Scientist: One face of RnfC, a subunit of an electron transport complex from Clostridia, mixes positive and negative charges with greasy and aromatic side chains. How does a nanobody suit all of them at once?

The target sequence is: MTEMTGVVRKVRLMLSQHIGAPAVPVVREGDLVEKGQMIAEPAQGLSVAIHASVSGRVVEVTEKYVIIYNSSE

The starting nanobody is: QVQLQESGGGLVQAGGSLRLSCAASGSIRSIGEMDWDRQAPGKQRELVATIVSSGNTLYADSVKGRFTISRDNAKNTVYLQMNSLKPEDTAVYYCNAFIEDRRGEPRDYWGQGTQVTVSS

Predicted complex (target, then binder):
Amino acid sequence: MTEMTGVVRKVRLMLSQHIGAPAVPVVREGDLVEKGQMIAEPAQGLSVAIHASVSGRVVEVTEKYVIIYNSSE
Amino acid sequence: QVQLQESGGGLVQAGGSLRLSCAASGSIRSIGEMDWDRQAPGKQRELVATIVSSGNTLYADSVKGRFTISRDNAKNTVYLQMNSLKPEDTAVYYCNAFIEDRRGEPRDYWGQGTQVTVSS
């Protein structure tokens, strides 16, 4: 069995840009995501999608941000 | 304006306990997640524990079962109860919080750190 080790990291991905509607999350707490995976889709009007900057587990989804916990094991 | 202040560090024998506190003060609208990080000499800073705004907690594997993070939202304070301390827990412990002040955009704030030294 290969033991996995790594530095524990947490990222907070904001759903809003400077101007425009917040992106709408398409993930929920507990989901596993891969780096680059869309985690929020654009809202109506001026909005942009948000993608995971790291692989990991979604640990919180709020109106303003999504938190991903990256364990590089 | 907004400040984080750690306290509770010190020298303790292996097997002992310490409780760290971190109080946020200033013109605060809301606080998101609050974290404890640590950095030992010559090593990279590592995340020790997080408590998110909903109250869920996350721990580094090296501290699971020994450390407990908690928060008191009325006092804007986060705690780290450290039990069964080992020499490898020796580090400067830093508090971090994602804070929205009443007039600005939310951002991360960091405390100055508190030294924890665990002797064998």

Colleague: We can follow mutations to the nanobody, comparing each trial with the running best, initially the starting design. All structures and binding effects here come from computation, not measurement. Numbering is sequential along each chain and follows no antibody scheme.

Scientist: The first trial is Ser53→Lys in CDR2. The serine hydrogen-bonds to the target's Glu60 through both backbone and side chain. What happens?

Colleague: Predicted binding is about the same, so serine stays. Lysine keeps the backbone bond but forms no salt bridge, suggesting that the serine's side-chain bond is dispensable.

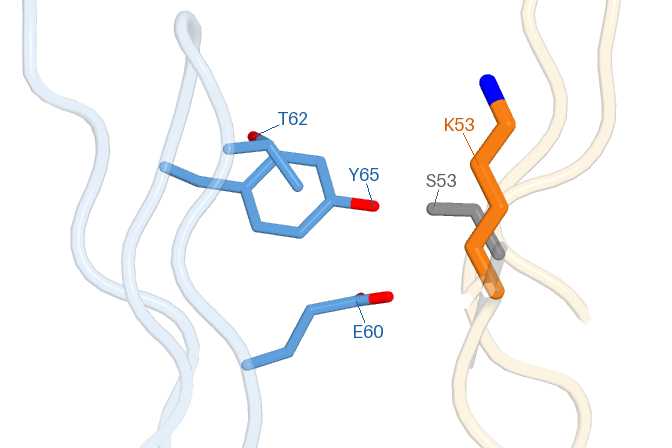
Ser53→Lys near target Glu60, Thr62 and Tyr65, with the old side chain gray, the new one orange and target residues blue. Dashes in these pictures mark polar contacts in a single prediction; a bond that most other predictions lack is treated as absent in the text.

Scientist: What about Glu33→Val with Val52→Tyr? Glu33, in CDR1, lies against the target's Lys10, Arg12 and Ile67, forming salt bridges with the first two. Val52 touches target Glu60.

Colleague: The pair is predicted to bind far worse, and the model finds no reliable placement. Lost charge pairing or tyrosine's bulk could be responsible, but this trial cannot separate them.

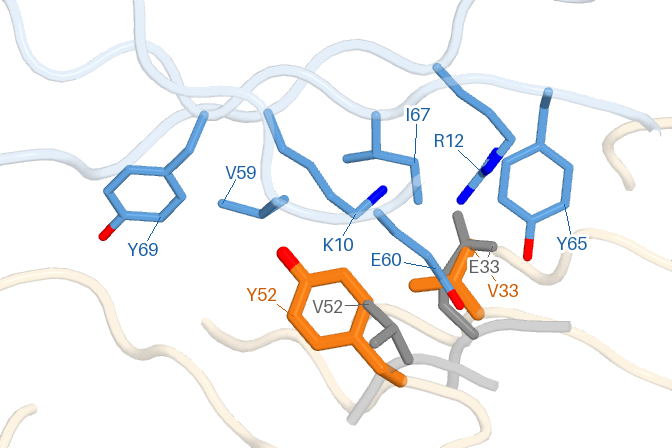
Glu33→Val and Val52→Tyr amid target Lys10, Arg12, Glu60 and Ile67.

Scientist: Ser54's backbone also bonds to the target's Glu60. How does Ser54→Asp fare?

Colleague: It is a poorer predicted binder. That bond disappears, and the aspartate sits near the target's Glu29 and Glu60, so repulsion between like charges is the probable cause.

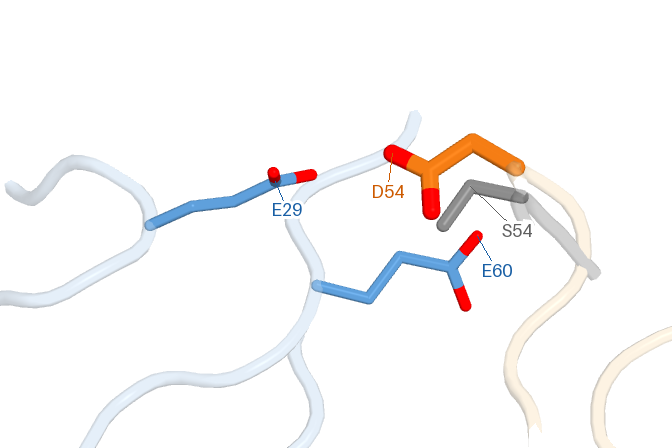
Ser54→Asp beside target Glu29 and Glu60.

Scientist: Tyr59 makes a backbone hydrogen bond to the target's Tyr69. What does Tyr59→Phe do?

Colleague: The predicted effect is neutral, and tyrosine stays. The pose shifts, with the binder's Leu47 moving from target Val8 to Arg9, but the backbone bond survives. The hydroxyl seems unnecessary.

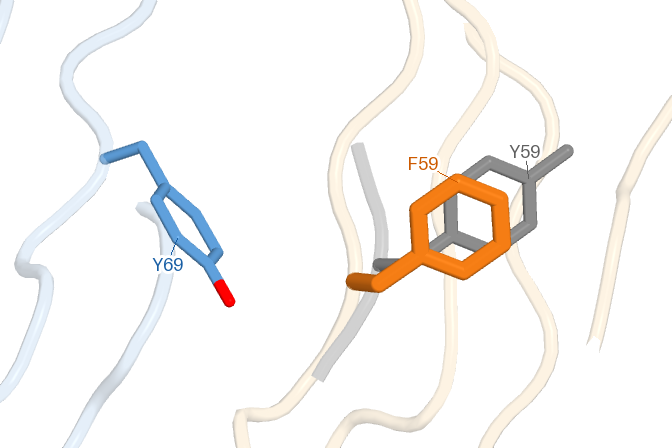
Tyr59→Phe beside target Tyr69.

Scientist: And Tyr59→Asp with Glu100→Asp? Besides Tyr59's backbone bond, that involves a CDR3 salt bridge from Glu100 to the target's Lys64.

Colleague: Predicted binding hardly changes, and neither mutation is kept. Asp59 only grazes target Tyr69, and Asp100 has no consistent partner. Both original contacts appear expendable, a reminder that salt bridges differ in value.

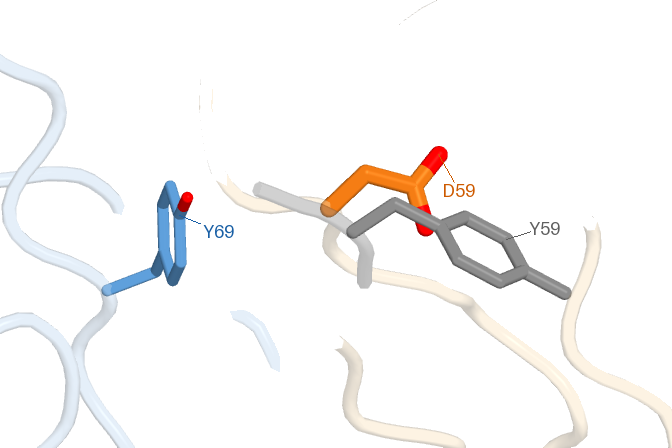
Tyr59→Asp, one of the two mutations, near target Tyr69.

Scientist: Next comes Asp35→Asn with Val52→Ile. Asp35 forms a salt bridge with the target's Lys10, while Val52 rests on its Glu60.

Colleague: This variant is less likely to bind, by the model. Asn35 scarcely reaches Lys10. Ile52 adds contact with target Val59, but the binder's Ser53 and Ser54 lose their backbone bonds to Glu60. Either the missing charge or a disturbed loop could explain it.

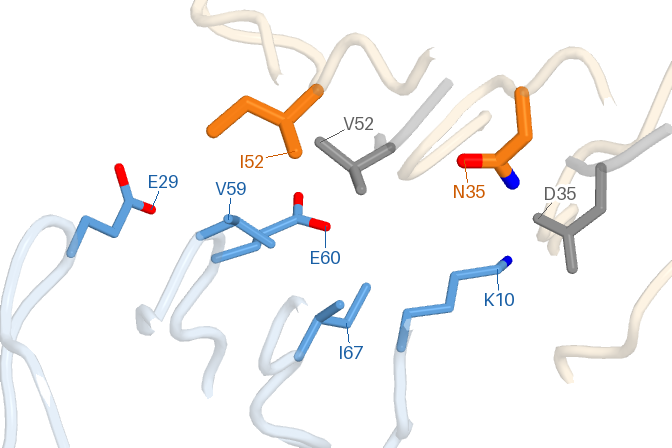
Asp35→Asn and Val52→Ile near target Lys10, Val59 and Glu60.

Scientist: What about Glu33→Gln alone, at the residue that bridges the target's Lys10 and Arg12 and touches its Ile67?

Colleague: It is predicted to bind worse, with no dependable pose. Glutamine is nearly the same shape as glutamate but neutral, which points to the negative charge as the useful feature.

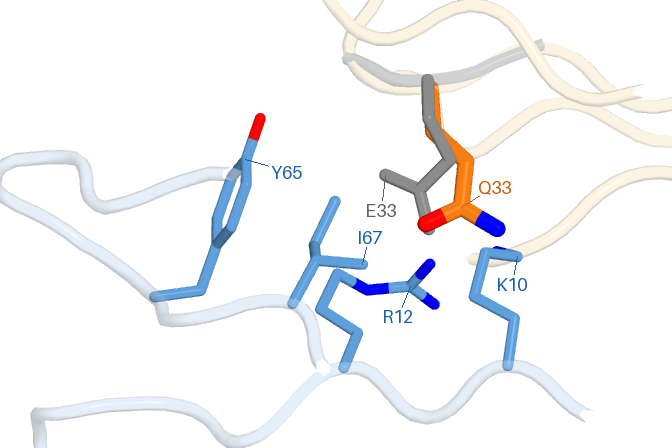
Glu33→Gln, laid onto the earlier design's pose, with target Lys10, Arg12, Tyr65 and Ile67.

Scientist: Thr50, in CDR2, touches only the target's Lys10. What follows from Thr50→Phe?

Colleague: The predicted effect is positive, and this becomes the running best. The ring keeps Lys10 and also reaches the target's Val59, Ile67 and Tyr69, while the binder's Leu47 trades target Val8 for Tyr69. Phenylalanine probably covers a hydrophobic patch that threonine is too small to fill.

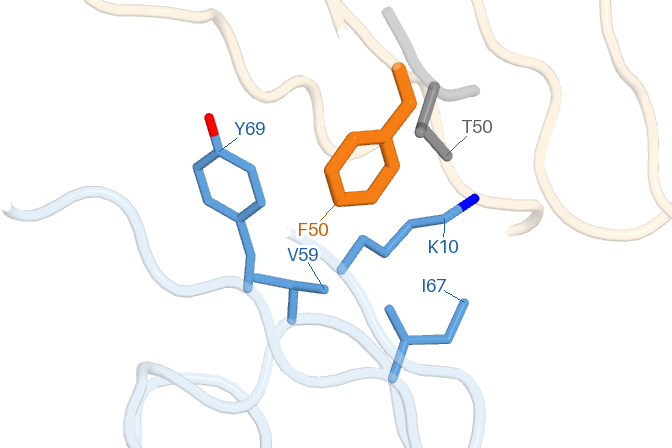
Thr50→Phe among target Lys10, Val59, Ile67 and Tyr69.

Scientist: From there, take Glu33→Val with Phe50→Ile. Glu33 still bridges the target's Lys10 and Arg12, and Phe50 spans the patch you just described.

Colleague: That gives a poorer predicted binder, in a different pose. Val33 touches target Lys10 and Ile67 without any salt bridge, and Ile50 reaches only Val59 and Tyr69. Charge pairing and coverage both shrink, so either may contribute.

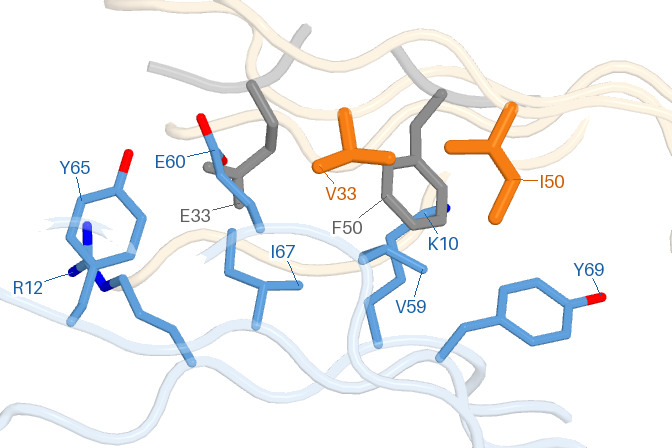
Glu33→Val and Phe50→Ile with target Lys10, Arg12, Val59, Ile67 and Tyr69.

Scientist: How about Glu33→Tyr, putting a ring where the acid meets the target's Lys10, Arg12 and Ile67?

Colleague: By the model, it is much less likely to bind, and no convincing pose emerges. Aromatic rings can interact with cations, but this one apparently cannot replace the carboxylate, and its bulk may add crowding.

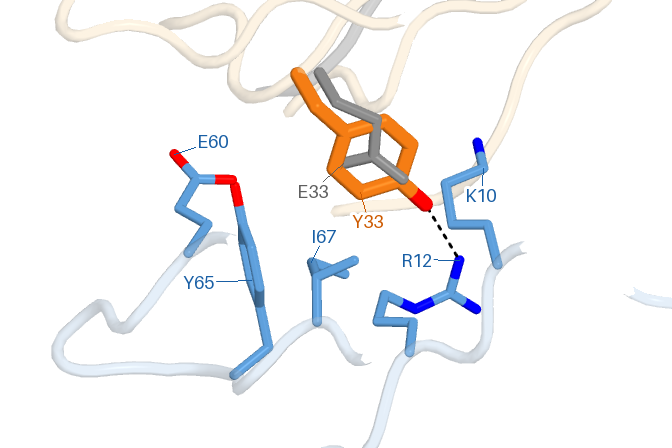
Glu33→Tyr near target Lys10, Arg12 and Ile67.

Scientist: Consider Phe50→Trp with Leu58→Val. Both existing residues touch the target's Val59 and Tyr69, and Phe50 also meets its Lys10 and Ile67.

Colleague: The predicted effect is strongly negative, leaving the placement uncertain. Tryptophan may be too large, or valine too short for the shared patch. Neither can be blamed individually.

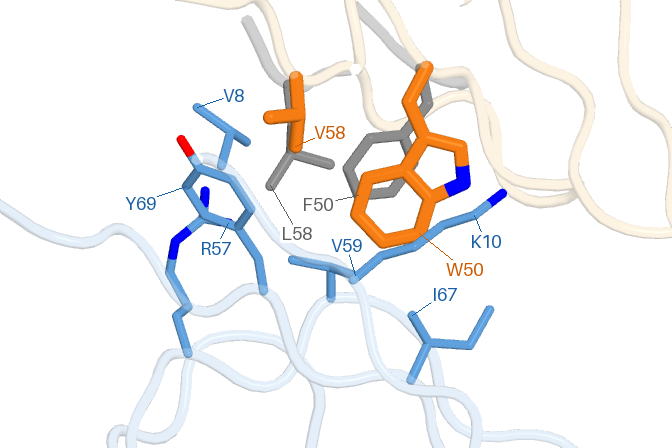
Phe50→Trp and Leu58→Val near target Lys10, Val59, Ile67 and Tyr69.

Scientist: And Phe50→Gln by itself, against those same four target residues?

Colleague: It is predicted to bind far worse, again without a trustworthy pose. A flexible polar amide is presumably a poor substitute for a flat ring on this largely nonpolar surface.

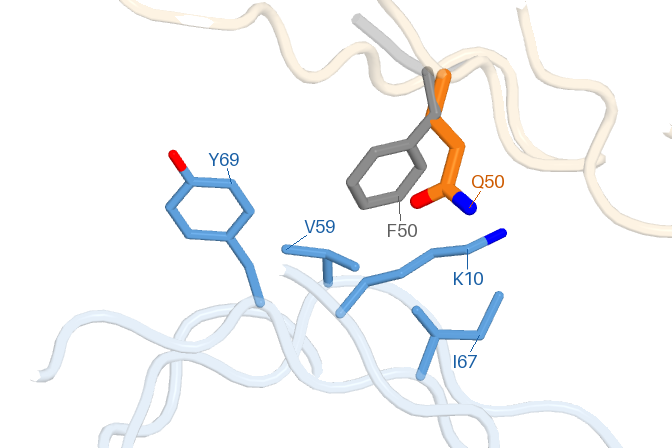
Phe50→Gln with target Lys10, Val59, Ile67 and Tyr69.

Scientist: In CDR3, Phe98 lies against the target's Arg12, Met14 and Tyr65. What does Phe98→Tyr change?

Colleague: Predicted binding stays roughly level, so phenylalanine remains. Tyrosine holds Arg12 and Tyr65 but loses Met14, and its hydroxyl finds no hydrogen-bond partner on the target. Either ring seems acceptable.

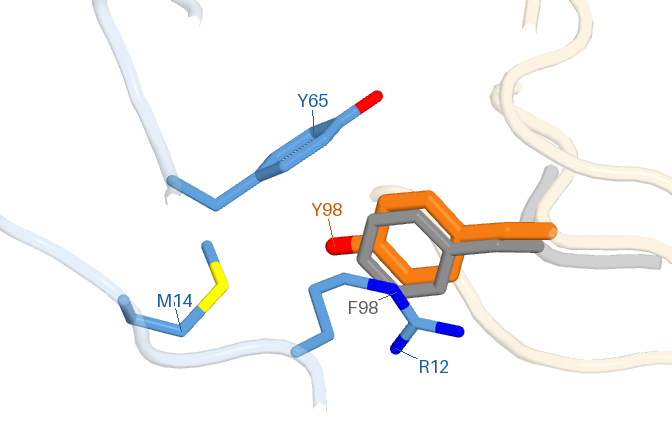
Phe98→Tyr with target Arg12, Met14 and Tyr65.

Scientist: Now Gly32→Tyr with Glu33→Asp. Gly32 just brushes the target's Tyr65, and Glu33 has its salt bridges to Lys10 and Arg12.

Colleague: Together they make a better predicted binder, and both enter the running best. Tyr32 settles against the target's Lys64 and Tyr65, while Asp33 keeps both salt bridges and the contact with Ile67. Added packing with the charge preserved is a plausible reason, though neither mutation is tested alone.

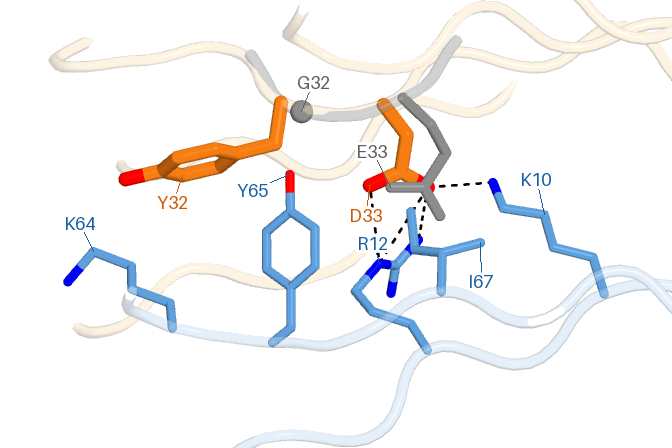
Gly32→Tyr and Glu33→Asp with target Lys10, Arg12, Lys64, Tyr65 and Ile67.

Scientist: Leu58 rests on the target's Val59 and Tyr69. What about its isomer, Leu58→Ile?

Colleague: This is predicted to bind better and is carried forward. Isoleucine touches the same two residues, and the binder's Asp33 loses some packing against target Lys10 while retaining the salt bridge. The contacts don't explain the gain.

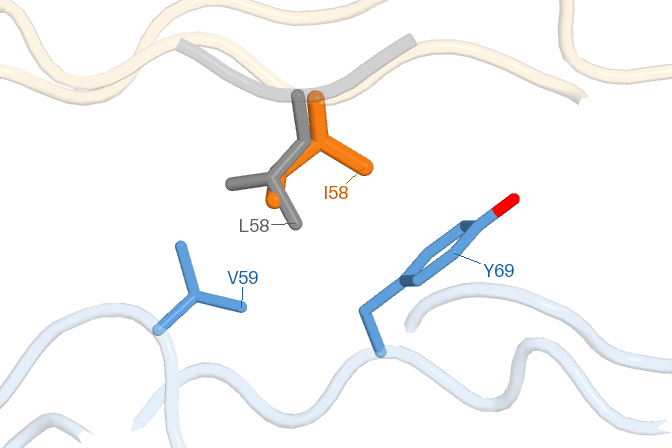
Leu58→Ile against target Val59 and Tyr69.

Scientist: In this design, Tyr59 makes only marginal contact with the target's Tyr69. How does Tyr59→Gly do?

Colleague: There is little predicted difference, and tyrosine is retained. Glycine is just as peripheral. With the earlier phenylalanine and aspartate variants, this suggests that the side chain here contributes little to the interface.

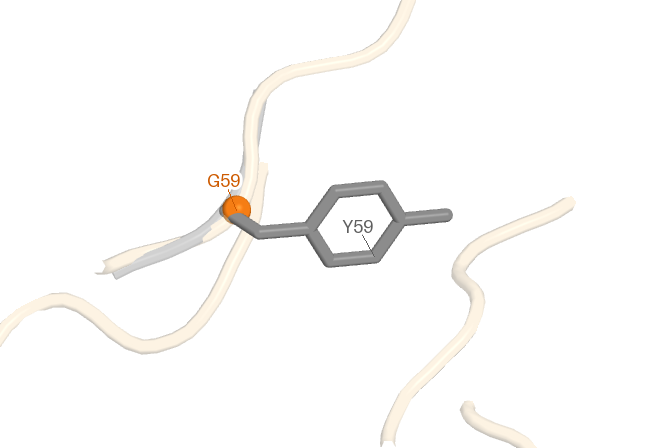
Tyr59→Gly, with no target residue close enough to be drawn.

Scientist: What about Asp33→Val? The aspartate pairs with the target's Lys10 and Arg12 and touches its Ile67.

Colleague: The predicted effect is negative. The pose shifts, and Val33 touches only Lys10. The binder's Tyr32 leaves target Lys64 for Arg12 and Ile67, hydrogen-bonding to the arginine, while its Asp35 and Phe50 lose packing against Lys10. Those new contacts apparently cannot make up for the lost salt bridges, consistent with every neutral replacement at position 33.

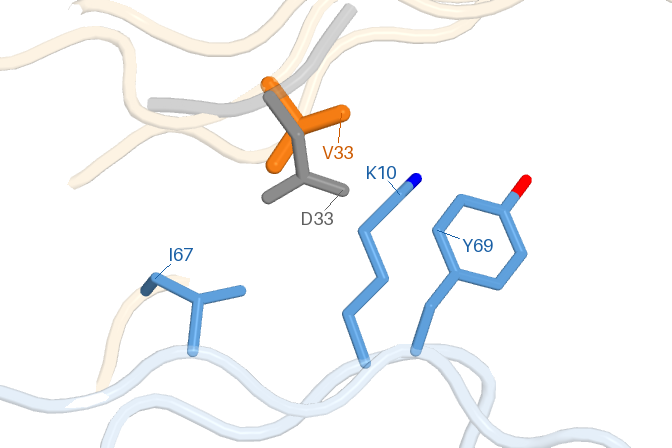
Asp33→Val, with the old binder laid onto the new pose, near target Lys10, Ile67 and Tyr69.

Scientist: Which design comes out best overall?

Colleague: The one carrying Gly32→Tyr, Glu33→Asp, Thr50→Phe and Leu58→Ile. It is predicted to bind far better than the start, although confidence in its modelled interface is only moderate.

Its sequence is: QVQLQESGGGLVQAGGSLRLSCAASGSIRSIYDMDWDRQAPGKQRELVAFIVSSGNTIYADSVKGRFTISRDNAKNTVYLQMNSLKPEDTAVYYCNAFIEDRRGEPRDYWGQGTQVTVSS

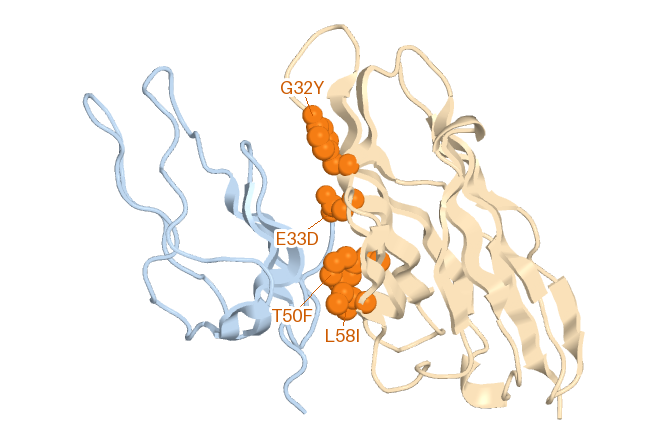
The whole final complex, with the target pale blue, the binder pale orange and side chains that differ from the start as orange spheres.

Scientist: So what does this target want from a binder?

Colleague: The predictions favor acids facing its Lys10 and Arg12, next to hydrophobic cover for its Val59, Ile67 and Tyr69. Binder position 33 gives the clearest case for negative charge. Asp35 and Asp108 also pair with Lys10 and Arg12 respectively, though neither is tested alone. For the hydrophobic patch, phenylalanine is the preferred residue among those tried at binder position 50, with isoleucine beside it at 58.

Around that core, the modelled interface has binder rings at 32 and 98 against the target's Tyr65, with the gain from Tyr32 seen only alongside Asp33. The backbone at binder positions 53 and 54 bonds to target Glu60, while the side chains at 53 and 59 look tolerant of change.

The predictions argue against a neutral residue at binder position 33, a polar one at 50, and an acid at 54, where the target presents its own negative charges. Tryptophan at 50 and larger residues at 52 also call for caution, though each fares poorly only in combination with another mutation.